# Minibinder design against a Yersinia pestis SDR family oxidoreductase

The target is an SDR family NAD(P)-dependent oxidoreductase from Yersinia pestis.

Target sequence: MNDHKKRPDLEKRPDLEKQSYPEKQSLSGKRALVTGAGQGIGAAIAEGLAATGAEVICTDISRERAAATAQALNAKGYNVRAEGLDVTDSAAIDALAAALPPLDVLG

Starting binder: SRYAFEIERLPDGSVELRAYDRETGRLVFRVRLRGSDPERDYRRFEVLMQELRELPDPTPADAARAAREAMRAVR

Here is the predicted structure of the unmutated complex.
């Protein structure tokens, strides 16, 4: 029986000080809904949240503006979706939030 | 400060920040955050609100920076 040695090299680094990677993923698992996100301050808030790893749903009364925001942010590598929604319509906002199942479940 | 703010804890555990134009009273934007720790998310919104209130007329770049920093500064 010839266990062809392979001597594992013993230069383990006992001070495995992790190469500290800036971990955006430590913020993953958060979901944010931003209204008025098609332009201006709302779009900027959506960008700042997305940059921390949050999944952001951008809404605006103009679906086209919300989609443009999401497209621009996704081009930067963020995770952003767009929906058309009137920022003043609290009932529609609550309905959208309640109807978005967190679908990590297959079935 | 250009904006007035409200922060509300919602029954489903999410937290919401609302910003109103102080001059017109109009709702300008609303942010709802749902993470694993509502008290931490509340503190994050407090930081974000305070940073925006300290700026007389925040630009979009200011707002993006404030949002990013508030999320990162509060663990």
């Amino acid at each position: 029986m010839n266990d062809h040695k392979k001597r594992p090299d013993l230069e383990k680094r006992p001070d495995l000080e992790k190469q500290s990677y800036p971990e955006k993923q430590s913020l993953s698992g958060k979901r944010a809904l931003v209204t008025g996100a098609g332009q201006g301050i709302g779009a900027a808030i959506a960008e700042g949240l997305a940059a921390t790893g949050a999944e952001v749903i951008c809404t605006d009364i103009s679906r086209e503006r919300a989609a443009a925001t999401a497209q621009a942010l996704n081009a930067k590598g963020y995770n952003v979706r767009a929906e058309g929604l009137d920022v003043t319509d609290s009932a529609a906002i609550d309905a959208l939030a309640a109807a978005l199942p967190p679908l990590d479940v297959l079935g | 400060s250009r904006y007035a703010f409200e922060i509300e804890r919602l029954p489903d555990g999410s937290v919401e920040l609302r910003a109103y134009d102080r001059e017109t009273g109009r709702l300008v934007f609303r942010v709802r955050l749902r993470g694993s720790d509502p008290e931490r998310d509340y503190r994050r919104f407090e930081v974000l609100m305070q940073e925006l209130r300290e700026l007389p007329d925040p630009t979009p770049a200011d707002a993006a920076r404030a949002a990013r920093e508030a999320m990162r500064a509060v663990r």

All structures and outcomes here are computed predictions, not laboratory measurements.

1. The first mutant combines T59V, A63K and A67W. Binder T59 grazes target I41, A63 rests on it, and A67 sits against target I45 and G48. We'd expect binding far weaker than the starting design's. No reliable complex emerges, possibly because large side chains cannot fit where the alanines meet the target helix.

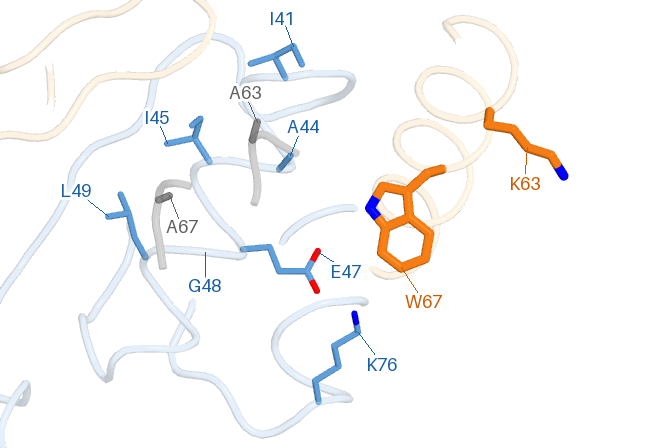
A67W and A63K on the parent's pose near target I41, I45 and G48, with old side chains gray, new ones orange and target residues blue. These views use one predicted model apiece and draw its polar contacts as dashes; the description keeps to bonds found in a majority of the models.

2. R30L replaces a binder strand arginine that contacts target T35 and I93 and hydrogen-bonds to S90. The modelled complex is about equally stable. Leucine loses I93 and S90 but keeps the backbone bonds to T35, suggesting that the backbone matters more here.

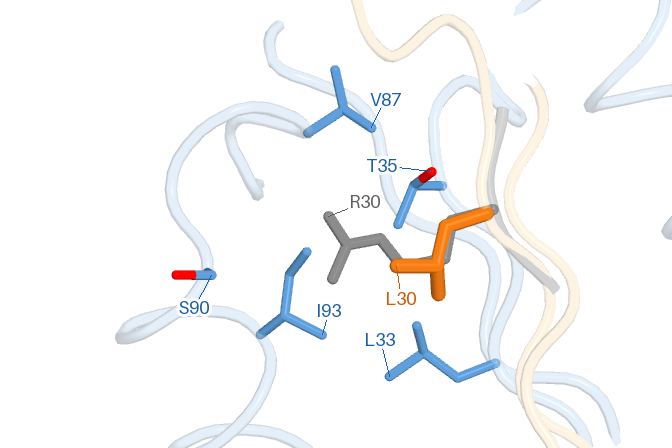
R30L beside target T35, S90 and I93.

3. Y42V changes a residue in the binder's first helix with no steady target contact. The predicted hold is essentially unchanged. Valine makes no lasting contact either, which probably explains the tolerance.

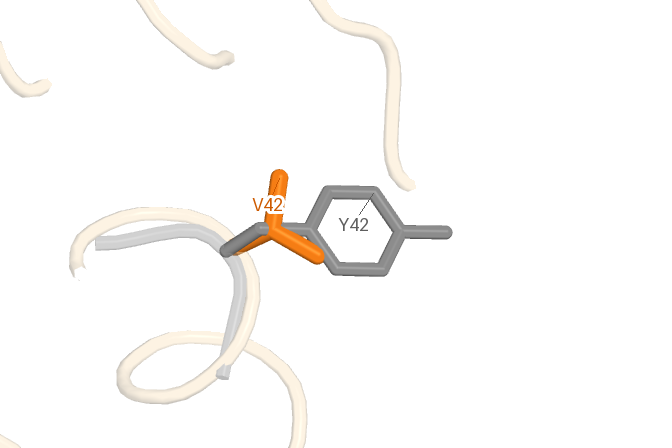
Y42V, with no target residue close enough to draw.

4. R32L, R34E, P58M and A67Y come together. Binder R32 and R34 pair through their backbones with target L33 and R31, and R32 forms a salt bridge with target D94. Binder P58 brushes target I41, and A67 meets I45 and G48. Predicted affinity stands far below the parent's. No dependable pose is found; the lost charge pair and a bulky ring at 67 are both suspects.

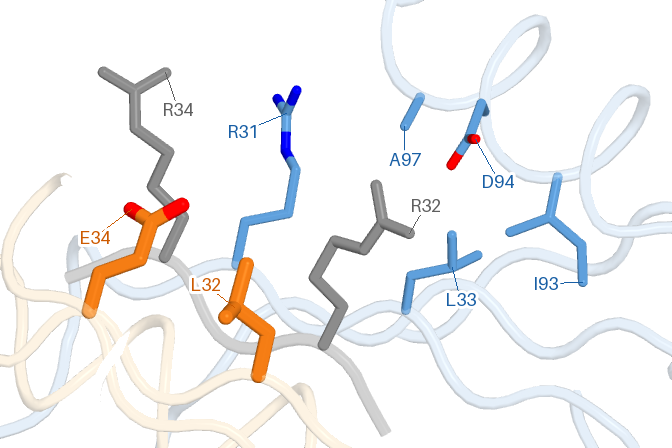
R32L and R34E on the parent's pose near target R31, L33 and D94.

5. The binder is altered by L33Y, T59F and M71R, at residues touching target A32, I41 (lightly), and L49 and T52, respectively. Its modelled grip is greatly loosened. With no credible pose, crowding by the rings and charge against target L49 remain guesses.

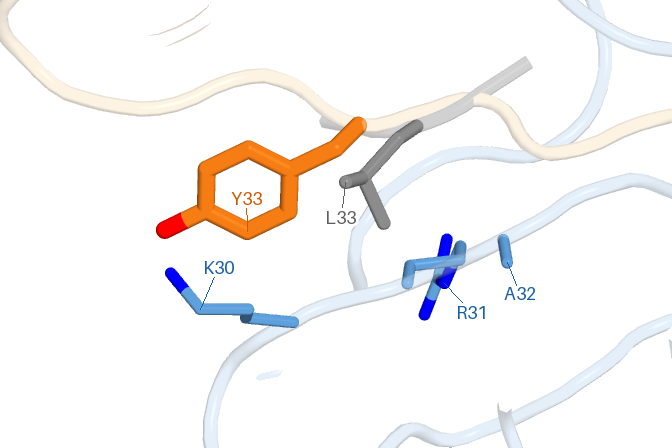
L33Y on the parent's pose near target K30, R31 and A32.

6. A63V enlarges the binder alanine resting on target I41. We'd expect binding on par with the parent's. Valine also reaches target A44 and I45, so a modest nonpolar side chain seems to fit, without evident benefit.

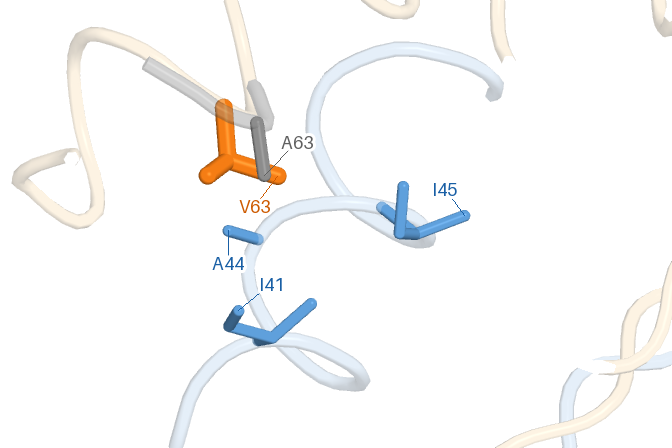
A63V beside target I41, A44 and I45.

7. R30A trims the binder arginine that touches target T35, S90 and I93. The complex is predicted to be more stable, and this mutant becomes the parent. The pose shifts, and alanine keeps only the backbone bonds to T35. Since leucine brought no gain, smallness may be what lets the strands settle together.

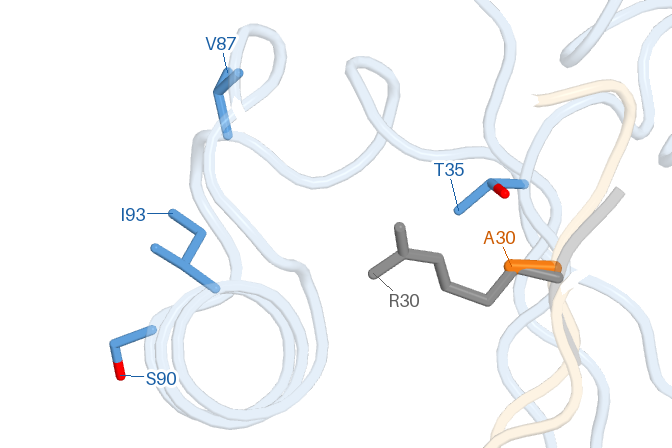
R30A near target T35, S90 and I93.

8. Next are Y20R, R32V, L52E and P60F. Binder Y20 has no steady target contact, R32 pairs with target L33, L52 skims target I45, and P60 lies against target I41. The computed hold loosens sharply. The binder cannot be placed with confidence; charge or bulk beside the target's isoleucines could be responsible.

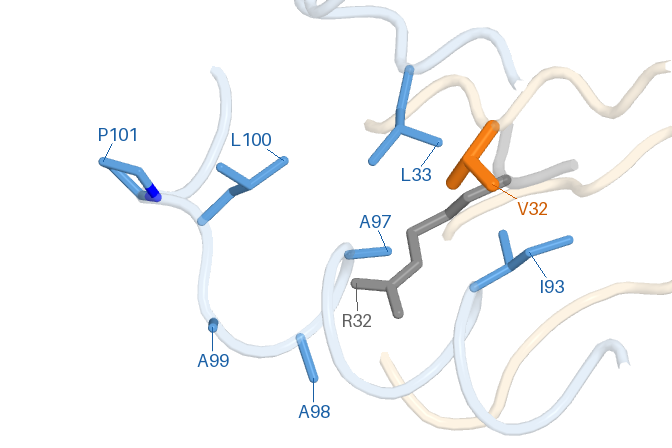
R32V near target L33, I93 and A97.

9. L48I, A67G, R68K and M71N alter binder residues facing the target helix: L48 meets I45, A67 meets I45, G48 and L49, R68 meets A51 and T52, and M71 meets L49 and T52. Predicted affinity falls far below the parent's. In a shifted pose, binder G67 and K68 lose steady contact, while I48 and N71 only graze the target. Loss of nonpolar packing is the likely cause.

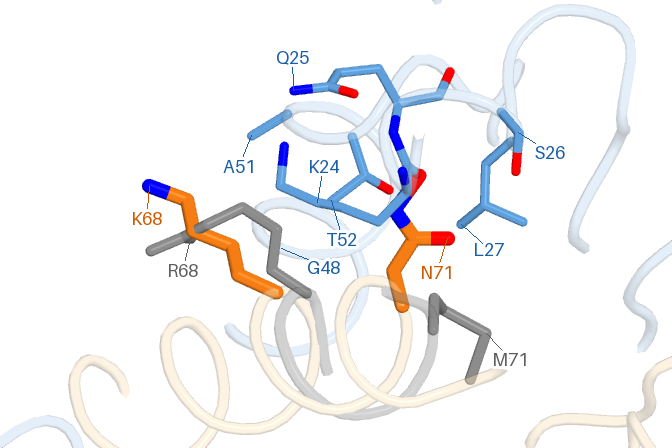
M71N and R68K near target G48, A51 and T52, with the parent laid onto the new pose.

10. The binder takes V31W, L33D and A67I. Its V31 lightly touches target L33, V34, I45 and L49, its L33 meets target A32, and A67 sits against the target helix. The predicted grip is much looser. No trustworthy pose results, perhaps because this snug, nonpolar region accepts neither bulk nor a carboxylate.

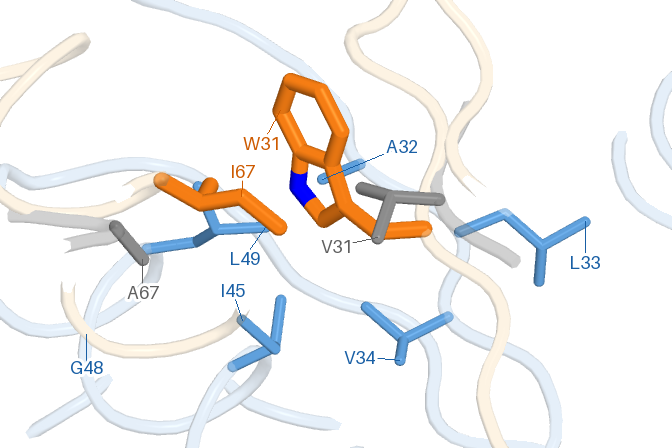
V31W and A67I on the parent's pose near target V34, I45 and L49.

11. Among S1G, E23R, M49A and A64R, only binder A64 starts with a steady contact, to target A44. We'd expect binding comparable to the parent's. The pose shifts and R64 adds a salt bridge to target E47, apparently too little to improve this combination.

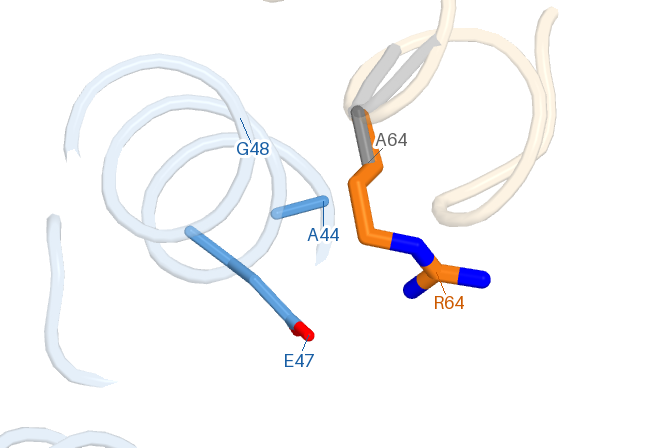
A64R near target A44 and E47, with the parent laid onto the new pose.

12. This mutant carries E16F, L27W, R32N and R44K. Binder E16 and L27 brush target P101 and T35, R32 pairs with target L33, and R44 lies near the like-charged target K30. The modelled complex is less stable. The pose shifts and F16 loses its faint contact, but the strand pairing and charge repulsion persist. The contacts do not explain the decline.

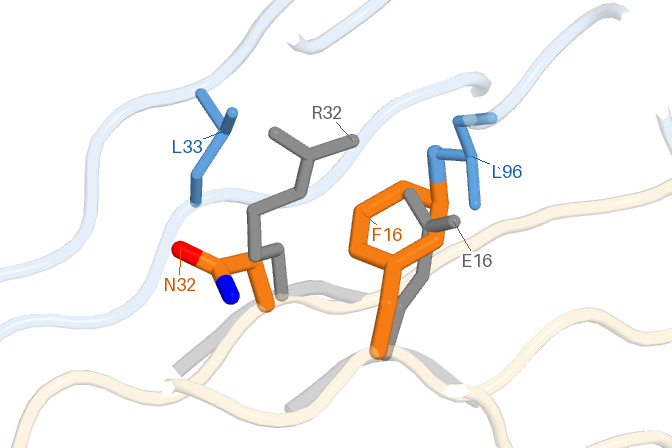
R32N and E16F near target L33 and L96, with the parent laid onto the new pose.

13. R34F, A64R, E69Y and R72E are combined. Binder R34 bonds to the backbone of target R31, A64 touches target A44, E69 has no steady partner, and R72 skims target A51 and T52. The predicted hold tightens, making this the new parent. In a shifted pose, F34 keeps the backbone bond and lies against target R31, A32, L33 and A97, while R64 reaches target E47. Covering that largely nonpolar patch with a ring plausibly helps, although no mutant isolates it.

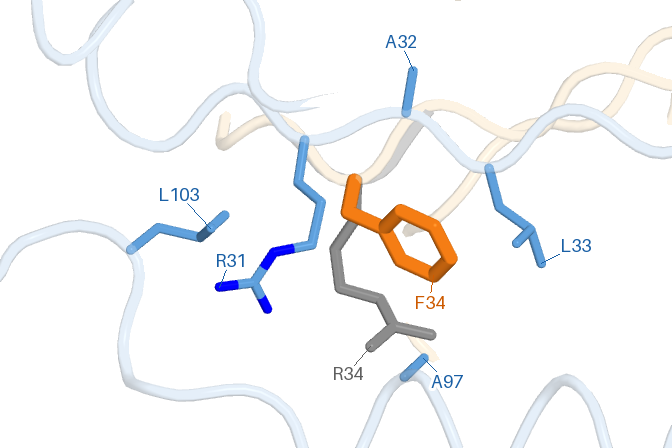
R34F near target R31, A32, L33 and A97, with the parent laid onto the new pose.

14. Y3F, L33F, D41E and L48G follow. Binder Y3 grazes target I41, L33 meets target A32, D41 has no steady contact, and L48 rests on target I45. Computed affinity stands below the parent's. The pose shifts and F33 reaches target L49, but G48 loses I45, and binder F29 and F34 lose target G42 and A32. Glycine may leave a cavity and weaken the binder's helix.

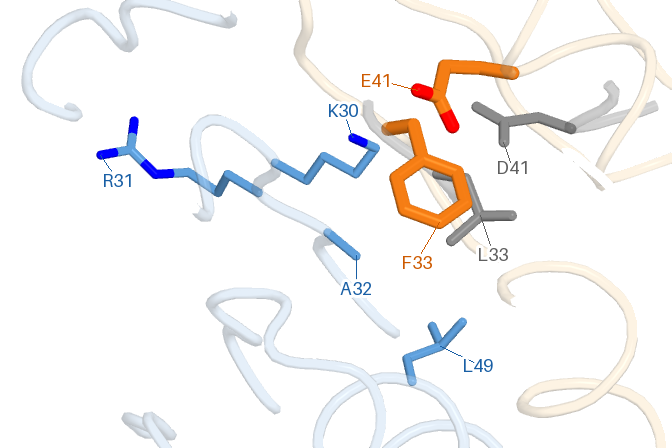
L33F and D41E near target K30, A32 and L49.

15. The binder is altered by F34R, R40E and R64A. Its F34 covers the patch around target L33, R40 sits near target K30, and R64 touches target A44 and E47. The predicted grip loosens. As the pose shifts, the repulsion at 40 disappears, but R34 loses the backbone bond and close packing, and A64 loses E47. This supports a role for F34, R64 or both.

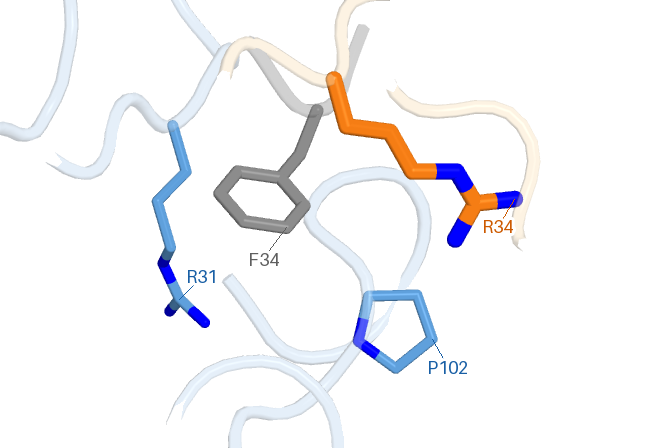
F34R near target R31 and P102, with the parent laid onto the new pose.

16. L33Q, F34E, G35Q and R44D come together. Binder L33 meets target A32, F34 covers the adjoining patch, G35 has no steady contact, and R44 lies near target K30. We'd expect far weaker binding than the parent's. In a shifted pose, E34 and D44 form salt bridges with target R31 and K30, and both glutamines touch K30. Exposed charge pairs apparently cannot replace the lost nonpolar contacts.

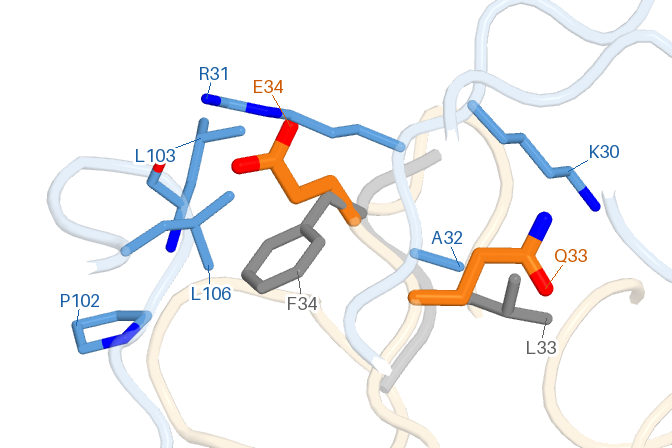
F34E and L33Q near target K30, R31 and A32, with the parent laid onto the new pose.

17. This mutant has V28S, A30S and F45L. Binder V28 brushes target T35 and G36, A30 bonds to T35 through its backbone, and F45 has no steady target contact. The complex is predicted to be more stable, and all three mutations are kept. The pose shifts, S30 adds a side-chain hydrogen bond to T35, and binder V31 settles against target I45. Serine may suit by being both small and polar, though its share of the gain is not isolated.

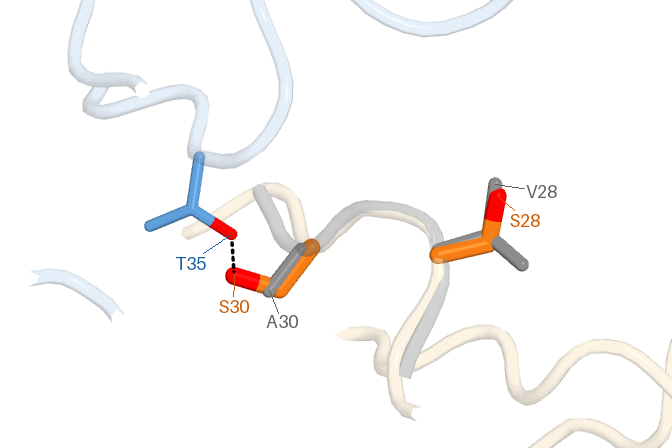
A30S and V28S beside target T35, with the parent laid onto the new pose.

Mutant 17 is the best design overall, with a confidently modelled interface and predicted binding far stronger than the starting design's. It carries V28S, R30S, R34F, F45L, A64R, E69Y and R72E.

Final binder: SRYAFEIERLPDGSVELRAYDRETGRLSFSVRLFGSDPERDYRRLEVLMQELRELPDPTPADARRAARYAMEAVR

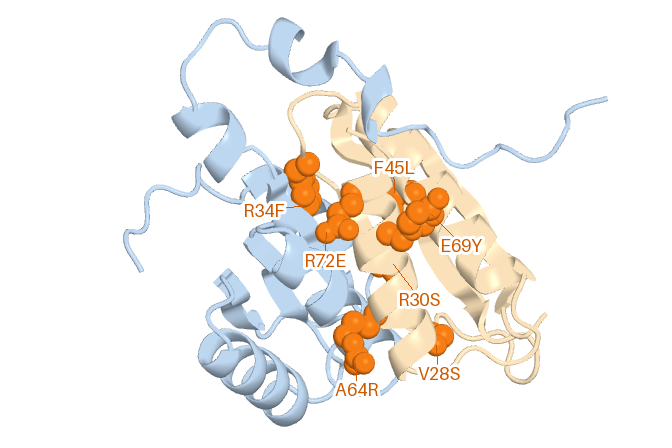
The whole final complex, with the target pale blue, the binder pale orange and side chains that differ from the start as orange spheres.

The predictions favor a binder strand whose backbone at 30, 32 and 34 pairs with target T35, L33 and R31. Binder position 30 does best with alanine or serine, and R30A is the only gain traced to a single mutation. Phenylalanine at 34 covers target A32, L33 and A97, while arginine at 32 can pair with target D94.

Against the target helix, the predictions favor nonpolar packing around I41, I45 and L49 from binder F29, V31, L48, A67 and M71, with alanine or valine at 63. At the edge, binder R68 reaches target T52, and R64 pairs with target E47, though that bridge has no clear benefit of its own.

The changes to avoid appear only in combinations, so each is tentative: replacing binder A67 with anything bulky or with glycine, removing the side chain at 48, making 33 or 71 polar, and trading the ring at 34 for salt bridges.